Biochemist: The target is a two-component transcriptional regulator of the winged helix family, from Chroococcales: MTTRQLFVKNNPIPLTMKEFELLKYLMSHPQKVLSREKILENVWGEGFQGESNVIEVYIRYLRIKIENEDHKRLIHTVRGVGYVLREG

The starting nanobody, numbered sequentially, is: QVQLQESGGGLVQAGGSLRLSCAASGTIYNVLFTGWYRQAPGKERELVAGIFSDGRIAYADSVKSRFTISRDNAKNTVYLQMNSLKPEDTAVYYCAAYIVGRSSRFYWGQGTQVTVSS

Modelled complex:
């Protein structure tokens, strides 16, 4: 049968629905700066009337779950603009 | 180092099918995401389909129900089954992976051309 494994088994990272939708949106546009407005519209929907800092809260939730080594960020803050998912 | 190699592209008639493969080699730690992107001339690269570390799958709206992503961990290979192909699916298809490790990175394949003729 199979004699080699190059993909190491992943430990699942459980995400809530909103965390997944946020991560999915960011992964859909790698290396592209996404404005807070675009993120809000695409993840929370047009006409969202919740707390203004909801994006920052969920970015923090994602960072805790998916960023785990040596001060490296997957999700970068672009101050005054929004966020970008990029390498290094 | 991780290397991704795509295969299975080519020329196909509209309505036809193709299966893309992406073989991964090298040292692989923790794969947060693996999937397929595509880029047509003059357009931005867009996500086609992806598998996340918790098993959830994402598809672009334009391909859902027609394309299926799957993976075979024993072969370190991710597949994209593309059915009911349309001329607008013509693009270079790229395999991608985001691997979490000491230096977390996106890894990209070289791309494979898919051309759908009418």
């Amino acid at each position: 049968m199979t004699t080699r494994q190059l993909f190491v088994k992943n430990n699942p990272i459980p995400l809530t629905m909103k965390e997944f939708e946020l991560l999915k949106y960011l992964m859909s546009h790698p290396q592209k700066v996404l404005s807070r407005e675009k993120i809000l519209e695409n993840v929370w929907g047009e006409g969202f009337q919740g707390e203004s800092n909801v994006i920052e809260v969920y970015i923090r939730y994602l960072r805790i779950k998916i960023e785990n080594e040596d001060h490296k960020r997957l999700i970068h803050t672009v101050r005054g603009v929004g966020y970008v998912l990029r390498e290094g | 180092q991780v290397q991704l190699q795509e295969s299975g592209g080519g020329l196909v008639q509209a309505g036809g099918s193709l299966r893309l493969s992406c073989a991964a080699s090298g040292t692989i730690y923790n794969v947060l995401f693996t999937g397929w992107y595509r880029q047509a001339p003059g357009k931005e690269r867009e996500l086609v389909a992806g598998i996340f570390s918790d098993g959830r799958i994402a598809y672009a709206d334009s391909v859902k129900s027609r394309f299926t992503i799957s993976r075979d961990n024993a072969k370190n290979t991710v597949y994209l089954q593309m059915n009911s192909l349309k001329p607008e699916d013509t693009a270079v298809y790229y395999c991608a992976a985001y691997i979490v490790g000491r230096s977390s990175r996106f890894y990209w394949g070289q791309g494979t051309q898919v051309t759908v003729s009418s």

Where does it sit?

Structural biologist: Across the target's helical F20, L23, K24, M27 and I66, strand residue L85 and neighbouring loops. All structures and binding outcomes here are predictions, with no measurements behind them. Each variant is compared with the template, the best design so far.

Biochemist: I28V/V31I/F52V comes first. In CDR1, I28 touches target L6 and V31 is free; CDR2's F52 covers target F20, L23, K24 and M27. How does binding fare?

Structural biologist: Predicted binding is impaired. V28 meets target F7 and I31 meets V8, but V52 retains only F20, probably being too small to cover the helix.

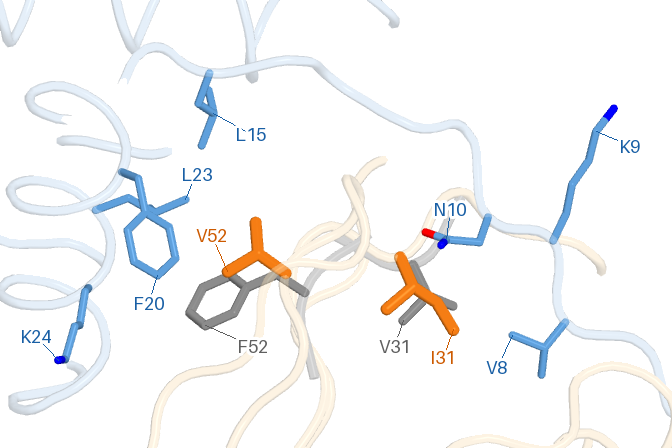
F52V and V31I near target V8, F20, L23 and K24, with old side chains gray, new ones orange and target residues blue. Here and below, any dashes link polar atoms that lie close in one sampled model; only those that persist from model to model count as bonds in the text.

Biochemist: Does F33W/F52E cost anything? Both phenylalanines contact target M27.

Structural biologist: Yes, predicted binding drops sharply, and no reliable pose emerges. Burying a charge against that greasy patch could be costly, though the bulkier tryptophan may contribute.

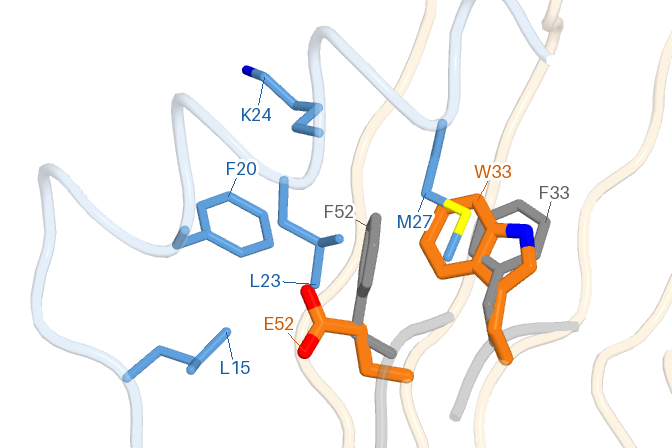
F52E and F33W laid onto the earlier pose, near target F20, L23 and M27.

Biochemist: G26W/V31Y changes CDR1 residues without steady contacts. Enhancing, neutral or detrimental?

Structural biologist: Neutral, as modelled. W26 reaches target F7 and Y31 grazes N10, but the binder shifts and loses hydrophobic contact with target L6, perhaps an even trade.

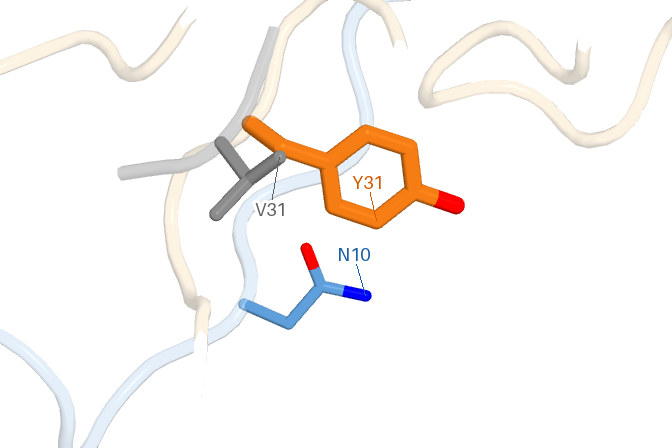
V31Y beside target N10.

Biochemist: Would I28L/F106I loosen the hold? I28 touches target L6, and CDR3's F106 touches M27, L74, L85 and E87.

Structural biologist: No, it is predicted to tighten, and this becomes the template. L28 meets target F7, while I106 contacts L74, R86 and E87. The binder's Y98 gains target L85 and its V100 gains I66, so a smaller residue at 106 may let CDR3 settle, though neither mutation is isolated.

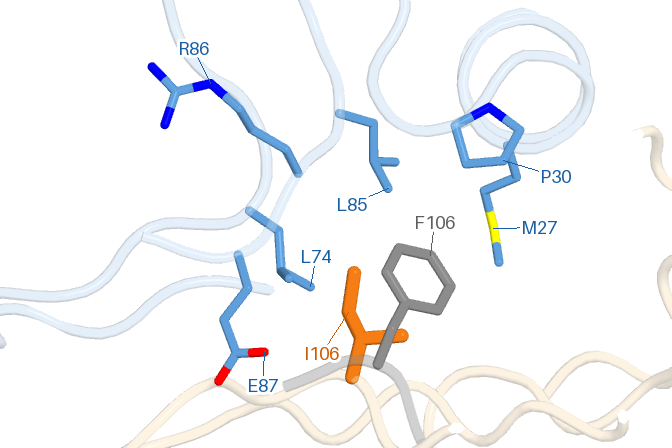
F106I near target L74, L85, R86 and E87.

Biochemist: Does binding rise with T27K/G101P? T27 skims target L6 and K9; CDR3's G101 skims I66 and N68.

Structural biologist: No, the prediction stays flat. K27 has no steady partner and P101 rests against target E67, apparently adding little.

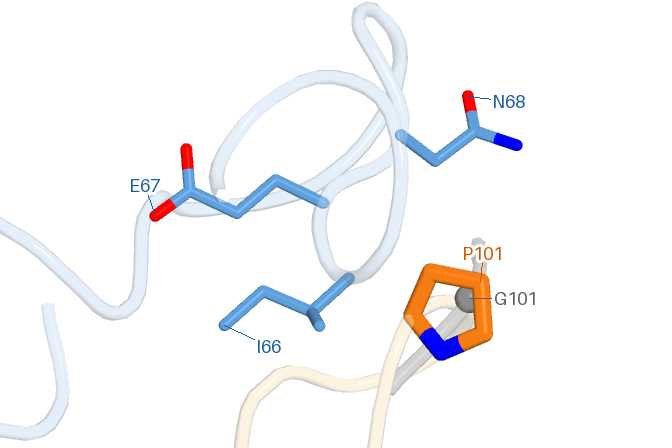
G101P beside target I66, E67 and N68.

Biochemist: Would V31A/T34V make binding stronger? Both CDR1 residues now touch target F7, and V31 also touches V8.

Structural biologist: No, computed binding is about the same. V34 keeps target F7, while A31 trades its packing for a backbone hydrogen bond to N10, which may compensate.

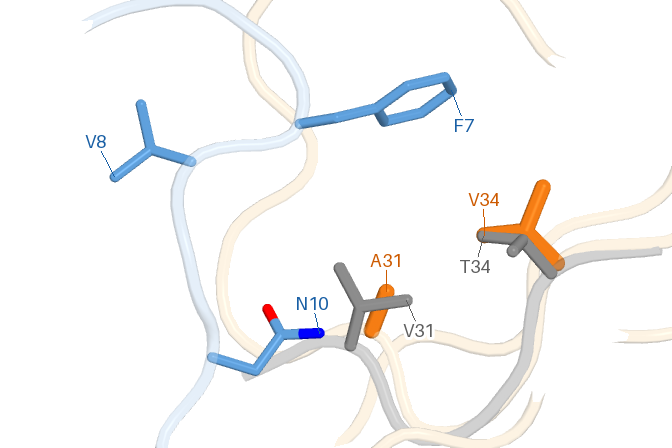
V31A and T34V near target F7, V8 and N10.

Biochemist: What follows from Y98N/G101S? CDR3's Y98 lies against target M27 and L85, and G101 brushes I66 and N68.

Structural biologist: Weaker predicted binding. S101's backbone bonds to target N68, but N98 exchanges L85 for L74, and binder I106 loses target E87. A small polar residue probably covers this hydrophobic surface poorly.

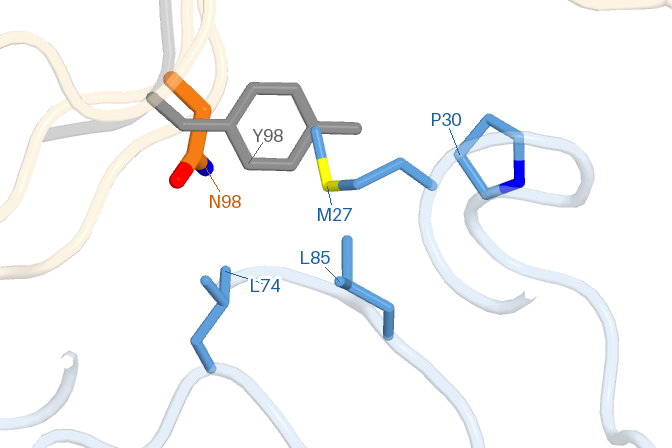
Y98N near target M27, L74 and L85.

Biochemist: Is there a price for L28G/Y98P? L28 contacts target F7, and Y98 again M27 and L85.

Structural biologist: Yes, modelled binding suffers. The pose moves, G28 hardly reaches target F7, and P98 keeps only M27. New hydrogen bonds to target K9 and H71 apparently cannot replace the lost packing.

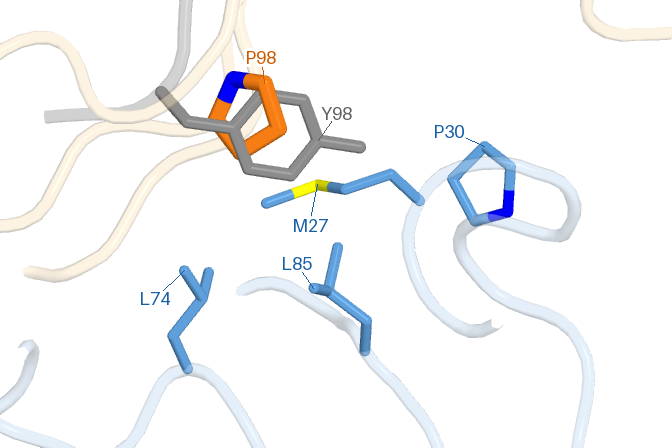
Y98P near target M27 and L85.

Biochemist: How would you classify R56S/S104F/R105H? CDR2's R56 hydrogen-bonds to the target's L15 backbone and touches F20. In CDR3, S104 touches target L74 and R105 forms a salt bridge with E87.

Structural biologist: Severely detrimental in the prediction, with no trustworthy pose. Removing both arginines' interactions could be responsible, but the mutations cannot be separated.

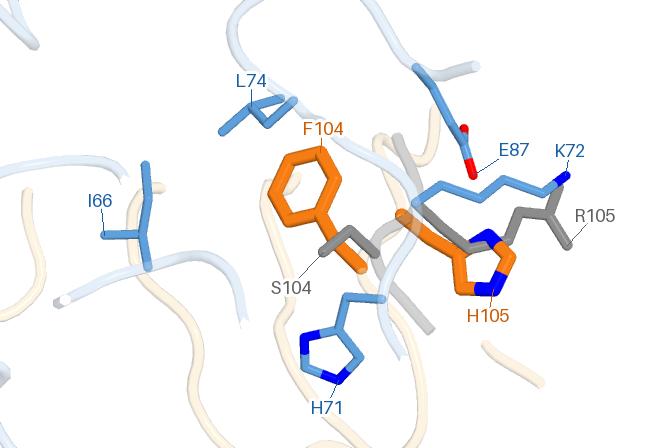
S104F and R105H near target K72, L74 and E87.

Biochemist: Does F52Y/S53A/D54P slacken the grip? In CDR2, F52 covers the target helix, S53 bonds to target I13's backbone, and D54 skims P12 through L15.

Structural biologist: Yes, it is expected to loosen. Y52 keeps only target F20 and M27, A53 just brushes P12, and P54 has no steady contact. Losing the serine's hydrogen bond or constraining the loop with proline could matter.

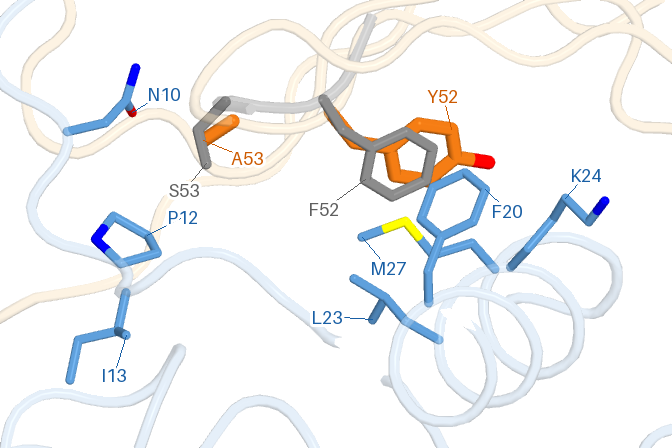
F52Y and S53A near target P12, I13, F20 and M27.

Biochemist: Does binding climb with R56M/S103K/S104W? R56 holds target L15 and F20, CDR3's S103 is free, and S104 touches L74.

Structural biologist: No, it is predicted to stay level. The pose shifts, M56 keeps only target F20, and K103 grazes K72 and G88. W104 lies along target K72, R73 and L74, hydrogen-bonding to the K72 and G88 backbones, which may offset the lost L15 bond.

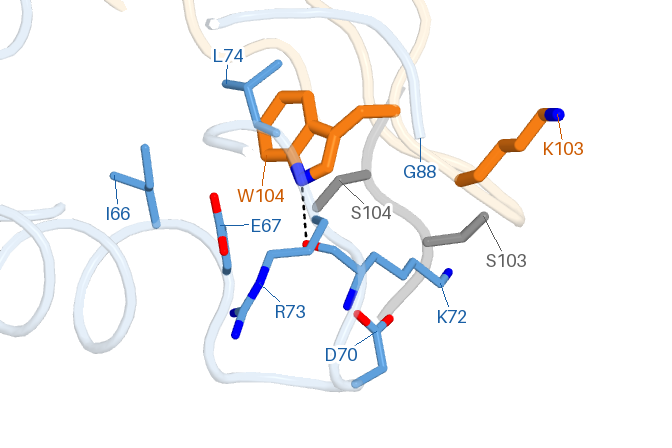
S104W and S103K near target K72, R73, L74 and G88.

Biochemist: Would T34M/G101R/R105Y strengthen it? T34 touches target F7, G101 skims I66 and N68, and R105 pairs with E87.

Structural biologist: Yes, modelled binding strengthens, giving a new template. The binder repositions and M34 has no steady contact. R101 hydrogen-bonds to the target's K65 and I66 backbones. Y105 contacts target E67, L74 and E87, with hydrogen bonds to E87 and the N68 and K72 backbones. Tyrosine offers both a ring and a hydroxyl, plausibly outweighing the salt bridge, but the credit is shared.

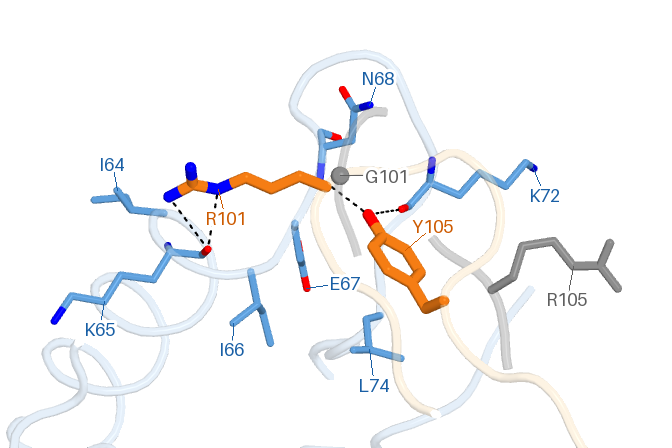
R105Y and G101R near target K65, I66, N68, K72 and L74.

Biochemist: What is the outcome of F52W/S103N? F52 now contacts target F20 and M27, while S103 grazes H71 and E87.

Structural biologist: Essentially unchanged predicted binding. W52 adds target K24 and N103 bonds to H71 and K72, but binder Y37 and A58 lose packing against the helix. A large aromatic seems tolerable at 52.

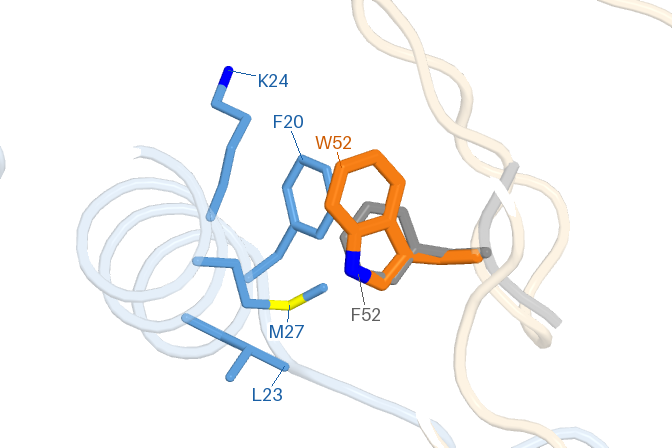
F52W against target F20, K24 and M27.

Biochemist: Do we sacrifice anything with S53R/S103N? S53 now only brushes target P12 and I13, and S103 brushes H71 and E87.

Structural biologist: Yes, computed binding declines. R53 meets target P12, N103 skims K72 and G88, and the shifted pose takes binder V100 off target I13 and I66. S103N was tolerated alongside F52W, so the long arginine is the likelier cause.

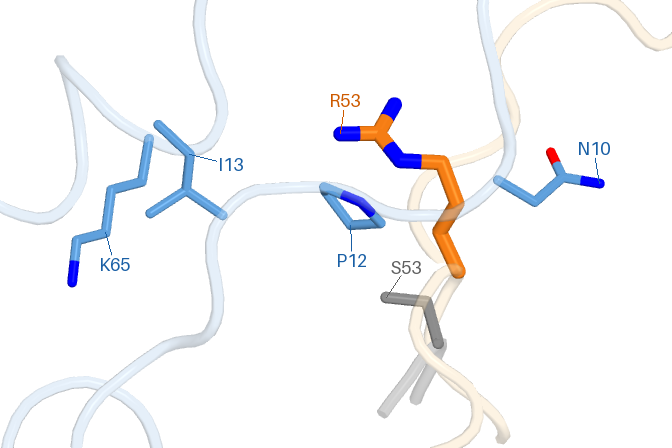
S53R near target P12 and I13.

Biochemist: Where does F52L/V100I/Y105W fall? F52 touches target F20 and M27, V100 touches I13 and I66, and Y105 bonds to N68, K72 and E87.

Structural biologist: It is predicted to be detrimental. I100 keeps the same partners, L52 swaps target M27 for L23, and W105 retains only packing with E87. Losing tyrosine's hydrogen bonds or the ring at 52 could explain it.

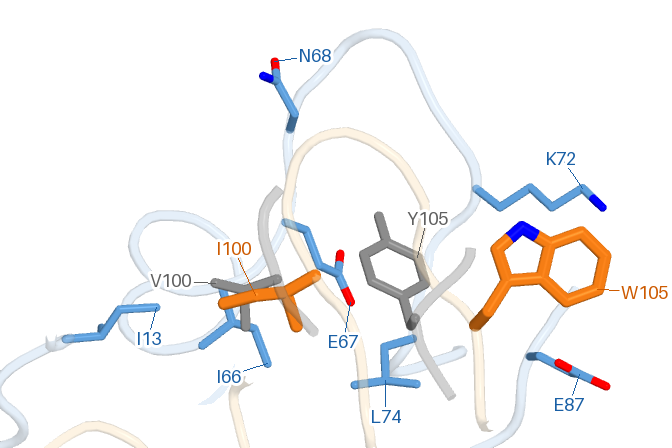
Y105W and V100I near target I13, I66, N68, K72 and E87.

Biochemist: Would L32R/S103R weaken the hold? CDR1's L32 rests against target I13, and S103 skims H71 and E87.

Structural biologist: Yes, greatly, in the model. R32 still meets target I13 and R103's backbone bonds to K72, but the pose moves and binder V100 loses target I13 and I66. Charge beside that hydrophobic cluster is a plausible cause, though not isolated.

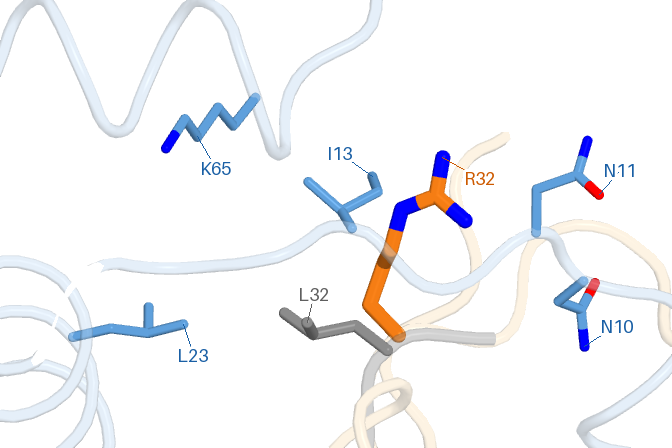
L32R near target I13, L23 and K65.

Biochemist: Does binding increase with Y29T/S104P? CDR1's Y29 only grazes target N10, and S104 grazes E87.

Structural biologist: Yes, predicted binding rises, and both mutations are kept. T29 has no steady contact, P104 still grazes target E87, and binder R101 loses its bond to target K65. The contacts don't explain the gain; proline might stiffen CDR3 favorably.

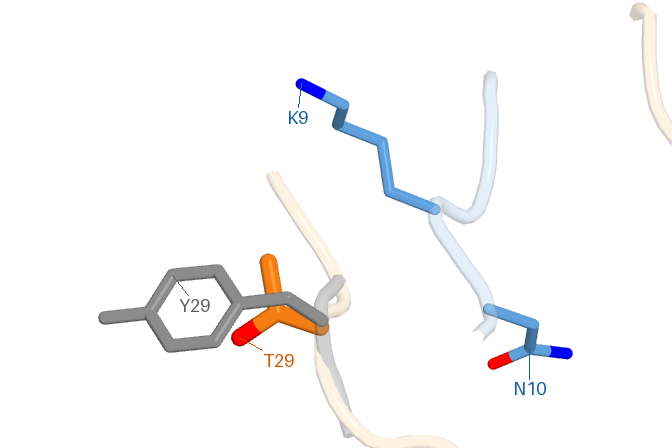
Y29T near target K9 and N10.

Biochemist: Which design is best overall?

Structural biologist: That one, carrying I28L/Y29T/T34M/G101R/S104P/R105Y/F106I. It has a confidently modelled interface and far better predicted binding than the start: QVQLQESGGGLVQAGGSLRLSCAASGTLTNVLFMGWYRQAPGKERELVAGIFSDGRIAYADSVKSRFTISRDNAKNTVYLQMNSLKPEDTAVYYCAAYIVRRSPYIYWGQGTQVTVSS

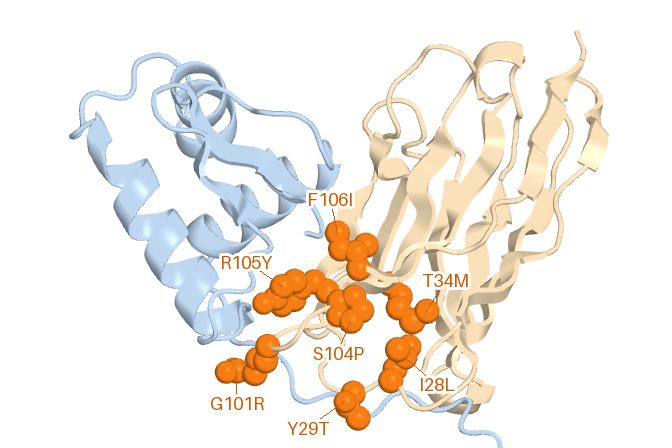
The final complex, with the target pale blue, the binder pale orange and changed side chains as orange spheres.

Biochemist: So what does this target want?

Structural biologist: The predictions favor hydrophobic coverage edged by hydrogen bonds. Around target F20, M27 and L85, they favor aromatics at binder positions 33, 52 and 98. Against target I13 and I66, they favor aliphatic L32 and V100. Around target L74, they favor I106 and a tyrosine at 105 that bonds to the loop backbone, with R101 and P104 nearby. In the framework, binder Y37 keeps its hydrogen bond to target M27's backbone, and E44 its salt bridge to target K32.

Although the mutations always came in groups, the predictions argue against charge at binder positions 32 or 52, smaller residues at 52 or 98, and replacing S53 or Y105.